# Designing an antibody Fv against UPF0260 protein BSPLISOX_3029

Target, the bacterial UPF0260 protein BSPLISOX_3029: MKDKFWQELSLSEMTRTQWESLCDGCGRCCLHKIEDEDTNEIYFTDVACRYLDEETCQCPHYKTRQSKVPDCLTIYPNWGKKFLWLPTTCAYRLLSENKPLFDWHPLISGDVNSVHLAGISVRGRTYRDDEIPQEEVYKHVINWVE

Starting Fv, with heavy (HC) and light (LC) chains each numbered sequentially: VH: QVQLQESGPGLVKPSETLSLTCTVSGGSVSGKKYFWGWIRQPPGKGLEWIGSIFGVGSTIYNPSLKSRVTISVDTSKNQFSLKMNSMTAADTAVYYCAREQPSLSSSSSNIVFFYLAYWGQGTLVTVSS VL: QSALTQPPSVSGAPGQRVAISCTGSSANIGGGVPVHWYQQLPRTAPKLLIYGNNRRPSGVPDRFSGSQSGTSASLVITGLQPEDEADYFCQSEYGSSDYIVFGTGTKVTVL

Modelled complex:
Amino acid sequence: MKDKFWQELSLSEMTRTQWESLCDGCGRCCLHKIEDEDTNEIYFTDVACRYLDEETCQCPHYKTRQSKVPDCLTIYPNWGKKFLWLPTTCAYRLLSENKPLFDWHPLISGDVNSVHLAGISVRGRTYRDDEIPQEEVYKHVINWVE
Amino acid sequence: QVQLQESGPGLVKPSETLSLTCTVSGGSVSGKKYFWGWIRQPPGKGLEWIGSIFGVGSTIYNPSLKSRVTISVDTSKNQFSLKMNSMTAADTAVYYCAREQPSLSSSSSNIVFFYLAYWGQGTLVTVSS
Amino acid sequence: QSALTQPPSVSGAPGQRVAISCTGSSANIGGGVPVHWYQQLPRTAPKLLIYGNNRRPSGVPDRFSGSQSGTSASLVITGLQPEDEADYFCQSEYGSSDYIVFGTGTKVTVL
């Protein structure tokens, strides 16, 4: 199965290679979130995991990321409601909602850089989490990731 | 503050379809952050989750009820609804609507869980000839 | 097979401590899915009491506390008051399917 497998297979039917190819390389899921204590609203920030590569928007320690960042997300095919908390542009979320991939997705465009050119990725838009004190993260709430 | 109010018939004949509506005020049913649920409670008994909906069509149903249940959203009226086919006397209960609220597992975690933060008042549905 | 197990009833005198257990399995509580607690006063809708195992929403007195260990959770009421007489339900989810599951319910009686 090569072409357009994401239209034919459910998430649980995909091979590991197919599953991993769904990632658009945007880096948005590596952004820290905060919860407002008064309203219980959850927001994205522009503070990112210190291990996120600023240029590629990929994790160089992907296979060992849980040992370095215990709370790092692992996305499962049966993740259910948790897909809701991925960015609305994320392929894993889109497919869990039976929505099409965007035209800039590398599987559609054939170009791994199209996510950056479309202005979707976090490239050049983040601070590392080892540069921002935890008590100051609330100052970094953003509105360009949903 | 978000408020939820159930409406619909209090009496349903056996084998007929129950149709209930939950009207949401102080918030939007079409938001991208919340699940909207239906829960029932037979008189003097415990709580049973029926199902939940996100957006206009992403549903999760209790597997014991799935064959008879449909949950839907009407964004123009800011409502979500429950239809339950083939009602029997065992389906007599108070029916509640609720909003599932997300929360982070910790201040440094990206892991989210949901809980039933806001409930409607409930509406008694009796299944009787 | 689906409900979390709670004692049917517990009782205490005013000012005393009562605890309510909620026992699940590795598929829900034991898999790290948080436990939530709801208070249901007579003839009223359930009200959120505790969420995320141990967090109190605004307006819930600090005499209510929750905890989780292994496949079980516990709600503790200290300084028991007459108005605490109600039914208490725990709730979790099956982590693999997101099915919501409630406990069987516990009636608290204030003597």

All structures and binding effects here are computer predictions rather than measurements.

## The target helix around K81 and L84

Q: Does HC E100P leave binding unchanged?

A: Yes, predicted binding is about the same. HC E100, in CDR-H3, forms a salt bridge with target K81, while the uncharged proline makes no lasting contact. Nearby, HC F35 gains contact with target W85, and HC F54 shifts from target L84 to G80 and K81. The salt bridge seems dispensable here, perhaps because the new packing compensates. The starting design remains the current lead.

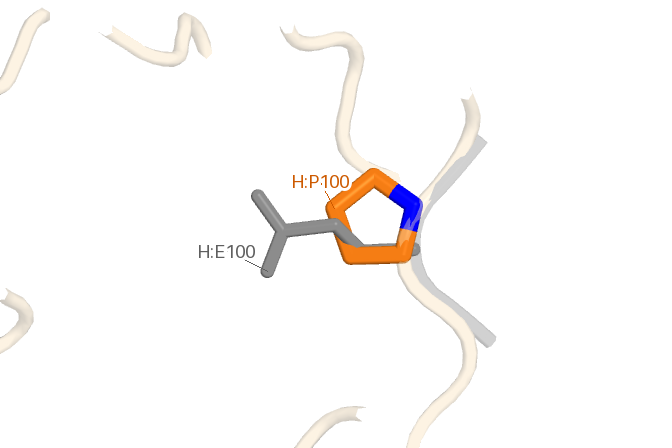
HC E100P, with the old binder overlaid on the new pose, old side chain gray and new orange; target residues, blue in close-ups, are too distant to appear. Here and below, any dashes link polar atoms that lie close in one sampled model; the discussion ignores those that don't recur across predictions.

Q: Does the combination of HC F114K and LC D98Q damage binding?

A: It does; predicted binding suffers badly, and the pair is dropped. In the current lead, HC F114 rests against target K81, L84 and W85. LC D98, in CDR-L3, hydrogen-bonds to the backbone of target K81 and pairs with the charge of K82. The variant cannot be placed reliably. Adding a positive charge and removing a negative one beside these lysines is plausibly unfavorable, though the two effects cannot be separated.

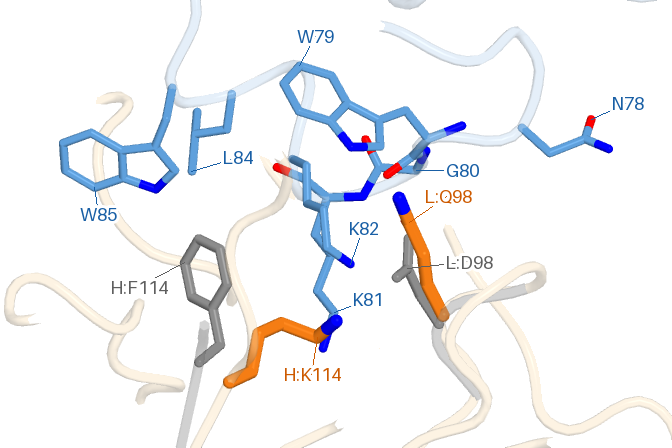
LC D98Q and HC F114K, overlaid on the earlier pose, with target W79, K81, K82, L84 and W85.

Q: Is the HC F54Y variant an improvement over the current lead?

A: No, it is predicted to be on par, and is not kept. In CDR-H2, either ring lies against target L84, and the tyrosine hydroxyl adds a hydrogen bond to target R93. That bond may do little more than replace bonds to water.

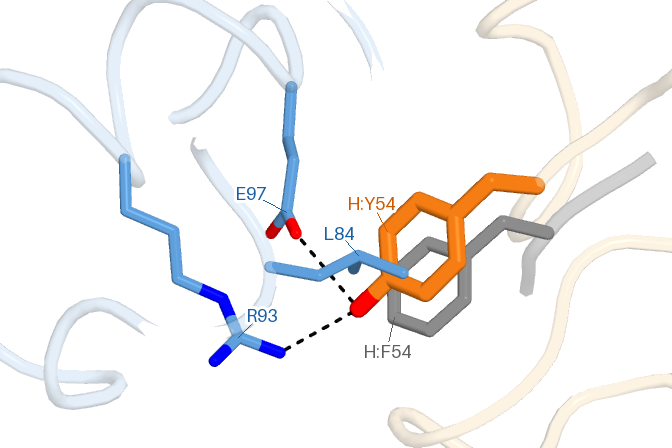
HC F54Y with target L84, R93 and E97.

## Along CDR-H3

Q: If the binder carried HC S103T/S107R, would its binding get stronger?

A: Yes, it is predicted to get stronger, and this becomes the current lead. HC T103 keeps the serine's hydrogen bond to target E35. HC S107 only grazes target K33 and Q134, whereas the long, positive arginine reaches a salt bridge with target E37. The loop also resettles: HC S109 takes up backbone bonding to target K33 as HC N110 loses it, and HC I111 meets target L73 and K82. The new charge pair is a plausible contributor, but this trial isolates neither replacement.

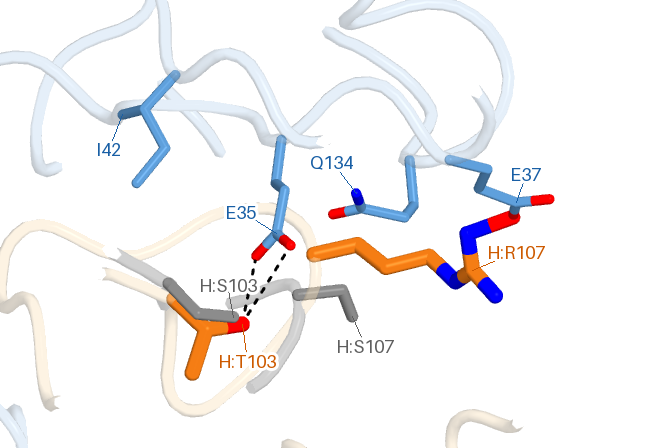
HC S103T/S107R with target E35, E37, I42 and Q134.

Q: Does HC R107V/F114W leave binding unchanged?

A: No, predicted binding goes down sharply, so both are discarded. Valine at HC 107 gives up the salt bridge to target E37 and merely brushes D71. The larger ring at HC 114 still meets target K81 but trades W85 for L84. HC I111 and F113 both lose contact with target K82, suggesting a wider disturbance of the loop that new hydrogen bonds to target D71 and H32 do not offset.

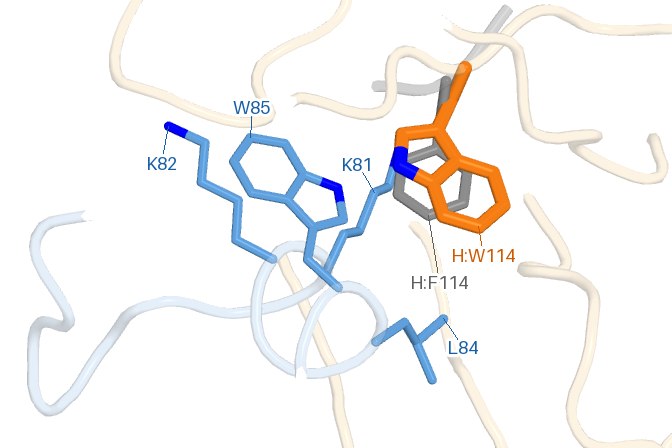
HC F114W with target K81, K82, L84 and W85.

Q: Does HC S109Y/Y115S harm binding to the target?

A: It doesn't; predicted binding is stable, and the current lead stays. HC Y109 preserves the backbone bond with target K33 and lays its ring against H32. HC Y115 has only a glancing contact with target N40, which serine loses. The salt bridge from HC R107 to target E37 also disappears, so either the new packing makes up for it or it matters less than it appears to.

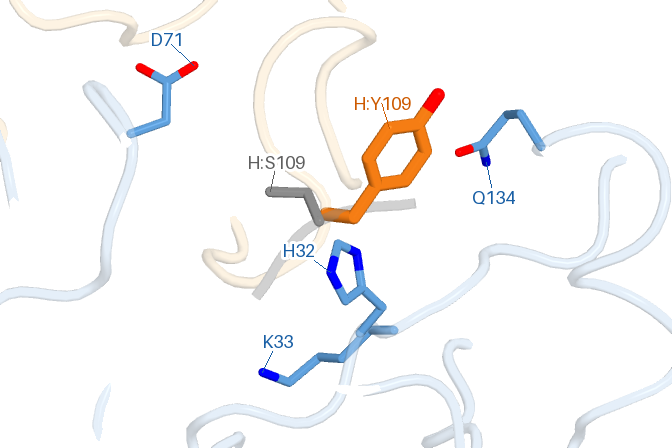
HC S109Y with target H32, K33, D71 and Q134.

Q: Does the HC I111L variant improve on the current lead?

A: No, the two are modelled as about equal, and isoleucine stays. Leucine keeps the hydrophobic contact with target L73 while exchanging K82 for D71. This spot appears to accept either branching pattern in a nonpolar side chain of this size.

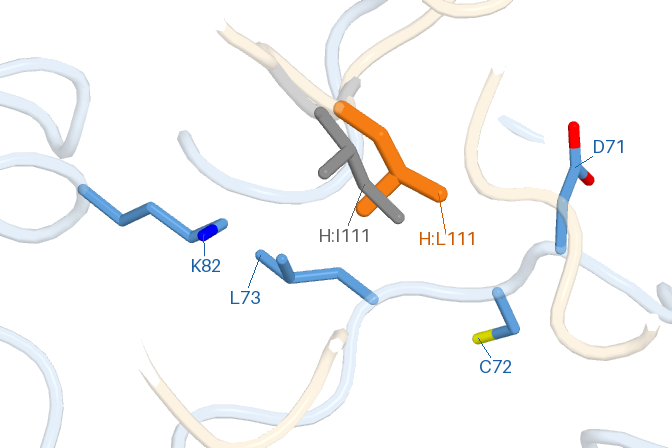
HC I111L with target D71, C72, L73 and K82.

## Around target L84 and W85

Q: If the binder carried HC F35R, would it bind more strongly?

A: No, it is expected to weaken greatly instead, and the replacement is rejected. HC F35, in CDR-H1, sits against target K81 and L84; with arginine, no dependable pose emerges. Because this replacement comes alone, the loss belongs to this position. Arginine probably fails by removing a nonpolar ring and bringing positive charge close to target K81.

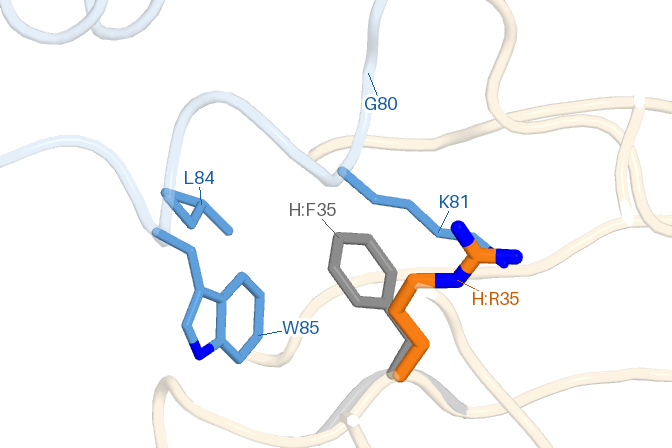
HC F35R, overlaid on the earlier pose, with target G80, K81, L84 and W85.

Q: Do HC S109R/V112Y and LC S96D together leave binding unchanged?

A: No, predicted binding goes down, and the set is left behind. HC R109 hydrogen-bonds to target H32 and Q134 but loses the serine's backbone bond with K33. HC Y112 extends the valine's contact with target W85 to K33, I42 and L84, while LC D96 loosens the contact with target Y76. HC P102 loses target W85, and HC R107 its salt bridge. The larger side chains may make their contacts at their neighbors' expense.

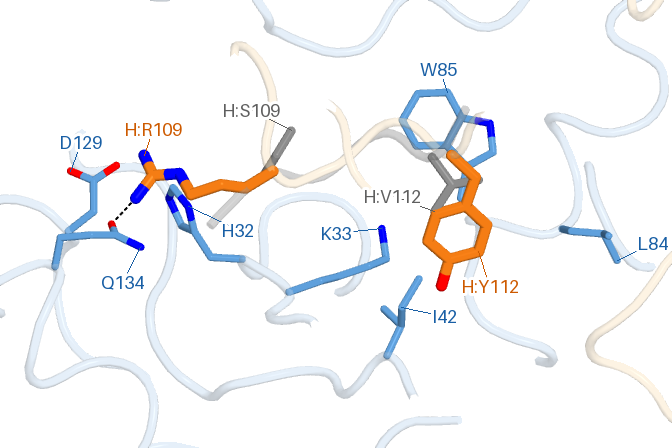
HC S109R/V112Y with target H32, K33, I42, L84, W85 and Q134.

Q: Is binding damaged by HC S108Y/V112A with LC S97D?

A: It is; the predicted loss is large, and none is retained. In the current lead, HC S108 hydrogen-bonds to target H32, HC V112 leans on W85, and LC S97 skims N78 and W79. The variant's pose is too uncertain to read. Tyrosine could crowd the space by target H32 and alanine could leave a gap at W85, but neither explanation is tested alone.

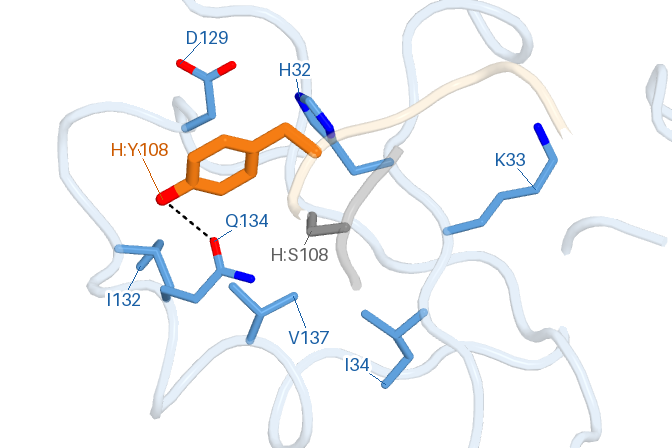
HC S108Y with target H32, K33, I34, Q134 and V137.

## The target strand from K33 to E35

Q: Is the HC L104P/F114V variant an improvement over the current lead?

A: No, it is a large predicted step backward and is set aside. HC L104 nestles among target K33, I34, E35 and I42 and makes a backbone hydrogen bond to E35, while HC F114 covers target K81 and W85. No trustworthy pose is found for the variant. Proline has no backbone NH to donate and valine has less reach than phenylalanine, so either could be responsible.

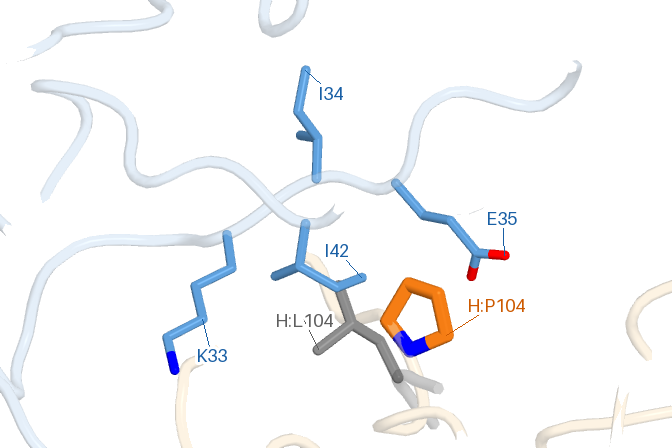
HC L104P with target K33, I34, E35 and I42.

Q: With HC I60Y/L104F and LC G95T, would binding get stronger?

A: No, the prediction is that it weakens, so the current lead stands. HC Y60 touches target G80 and K81 just as isoleucine does, and LC T95 gains a backbone hydrogen bond to target W79. HC F104 keeps the leucine's neighbors but loses the backbone bond to target E35. The links from HC R107 to target E37 and HC S109 to target K33 also break. The ring may be prying CDR-H3 away from the strand.

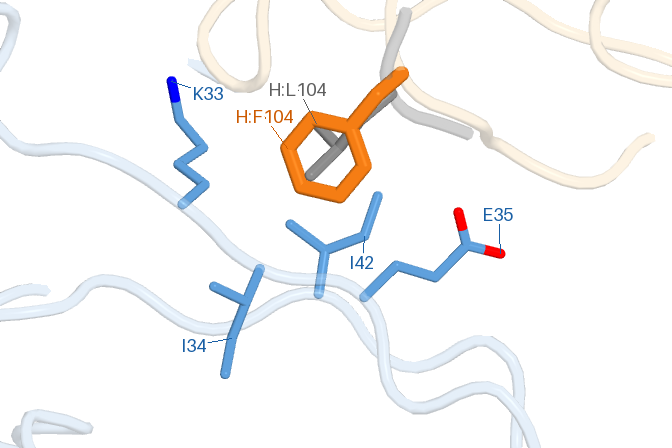
HC L104F with target K33, I34, E35 and I42.

Q: Does HC K33Y/L104F with LC I100F leave binding as it is?

A: No, predicted binding falls steeply, and these are not carried forward. HC K33, in CDR-H1, exchanges its salt bridge with target E41 for tyrosine packing against E41, I42 and W85. LC 100 stays at the fringe of target K81. HC F104 again lacks the backbone bond to target E35, and the same HC R107 and S109 links vanish. The repetition casts suspicion on phenylalanine, while the lost CDR-H1 charge pair may add to the cost.

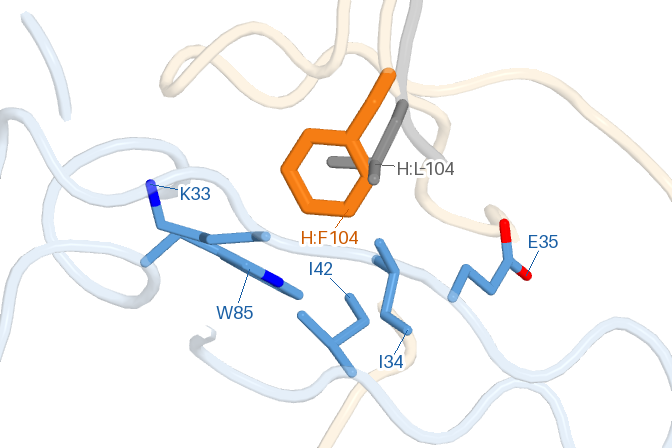
HC L104F with target K33, I34, E35, I42 and W85.

## CDR-L3 and its heavy-chain neighbors

Q: Does LC G95P damage binding to the target?

A: It doesn't; predicted binding improves, making this the current lead. Glycine here lies just within reach of target Y76 and W79, whereas with proline the backbone hydrogen-bonds to W79. Threonine made that bond too, in a combination that fared worse, so the bond is not unique to proline. Proline may also help by stiffening CDR-L3 in a suitable shape.

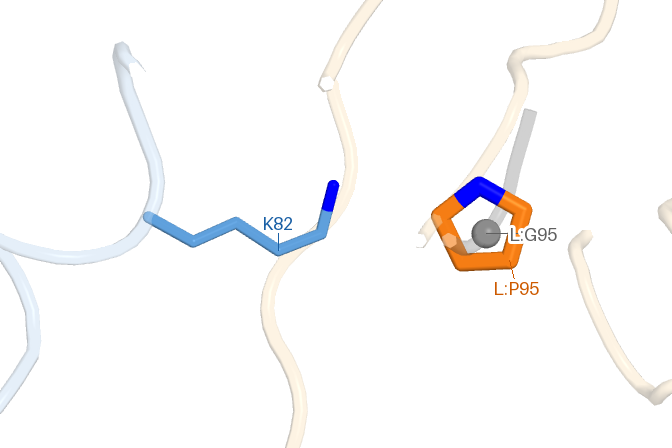
LC G95P with target K82.

Q: Would the HC S52R/E100D/T103V variant be an improvement over the current lead?

A: No, it is a major step backward in the prediction, yields no reliable pose, and is dropped. HC S52 lies at the edge of target K81, where arginine would add bulk and like charge. Aspartate shortens the acid at HC 100, and valine removes the hydroxyl that HC T103 offers target E35. Since the salt bridge from HC 100 to target K81 was expendable earlier, the other two replacements are likelier causes.

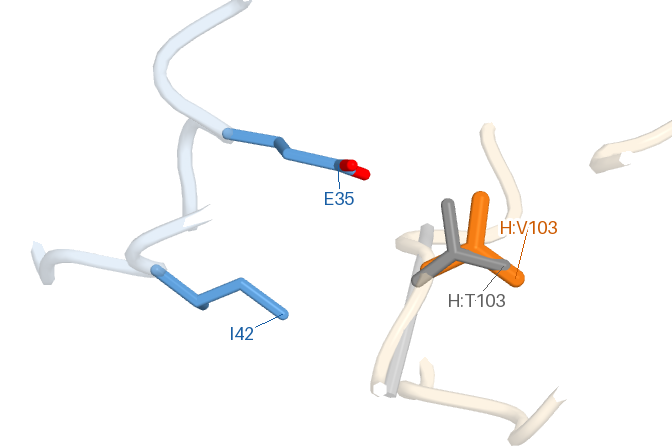
HC T103V, overlaid on the earlier pose, with target E35 and I42.

Q: If the binder carried HC F35Y and LC Y94P/Y99D, would its binding get stronger?

A: Yes, stronger binding is predicted, and this becomes the current lead. HC Y35 keeps a ring against target K81 and L84 and now hydrogen-bonds to W85. Neither LC tyrosine has a lasting target contact; LC P94 just grazes target K82, and LC D99 stays clear. HC R107 also gains a backbone bond with target E35. The new hydroxyl may help, as may loop shaping by proline or added negative charge, but the credit cannot be divided.

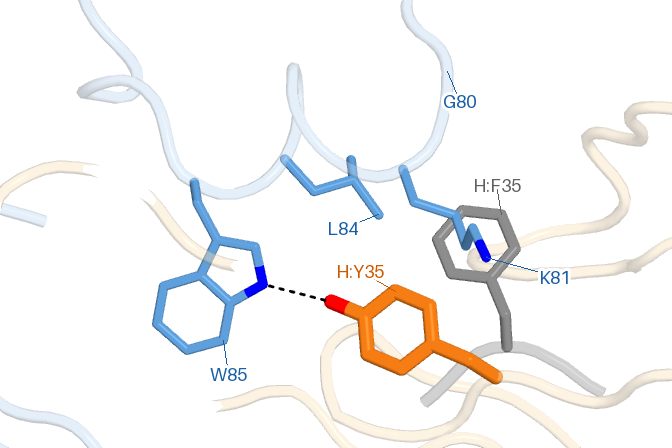
HC F35Y with target G80, K81, L84 and W85.

Q: Do HC Y35W/L104N and LC D98L leave binding unchanged?

A: No, predicted binding drops heavily, the pose becomes uncertain, and the current lead is retained. Tryptophan removes the hydroxyl that HC Y35 presents to target W85, and asparagine puts a polar group in the nonpolar seat of HC L104. Leucine cannot reproduce the hydrogen bonds from LC D98 to the target's G80–K82 backbone, or its salt bridge with K82. Any of these could explain the drop.

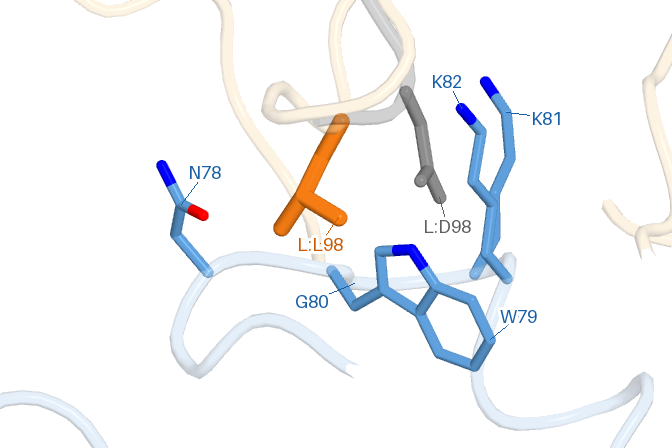
LC D98L with target N78, W79, G80, K81 and K82.

## What the target wants from a binder

The best design carries HC F35Y/S103T/S107R and LC Y94P/G95P/Y99D. It is predicted to bind far better than the start, with a confidently modelled interface.

Its sequence: VH: QVQLQESGPGLVKPSETLSLTCTVSGGSVSGKKYYWGWIRQPPGKGLEWIGSIFGVGSTIYNPSLKSRVTISVDTSKNQFSLKMNSMTAADTAVYYCAREQPTLSSRSSNIVFFYLAYWGQGTLVTVSS VL: QSALTQPPSVSGAPGQRVAISCTGSSANIGGGVPVHWYQQLPRTAPKLLIYGNNRRPSGVPDRFSGSQSGTSASLVITGLQPEDEADYFCQSEPPSSDDIVFGTGTKVTVL

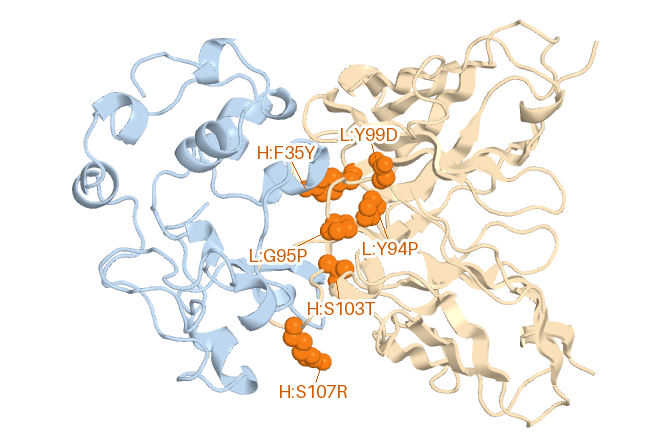
The whole final complex, target pale blue and binder pale orange, with side chains that differ from the start as orange spheres.

At the target helix bearing K81, K82, L84 and W85, the predictions favor aromatic packing with negative charge nearby: tyrosine or phenylalanine at HC 35, phenylalanine at HC 114, valine at HC 112 and aspartate at LC 98. Proline at LC 95, beside target W79, is the one gain traced to a single replacement.

Along the target's K33–E35 strand, they favor a CDR-H3 that keeps its backbone hydrogen bonds, with leucine at HC 104, a small hydroxyl side chain at HC 103 and arginine at HC 107 reaching target E37. HC 54 and 111 tolerate conservative replacements, and HC 100 can lose its charge.

The predictions argue against positive charge near target K81, most clearly at HC 35. Every variant that replaces HC L104, V112 or F114, or LC D98, also fares worse, although always with other replacements present. Extra side-chain contacts do not reliably improve predicted binding, especially when existing backbone bonds are lost.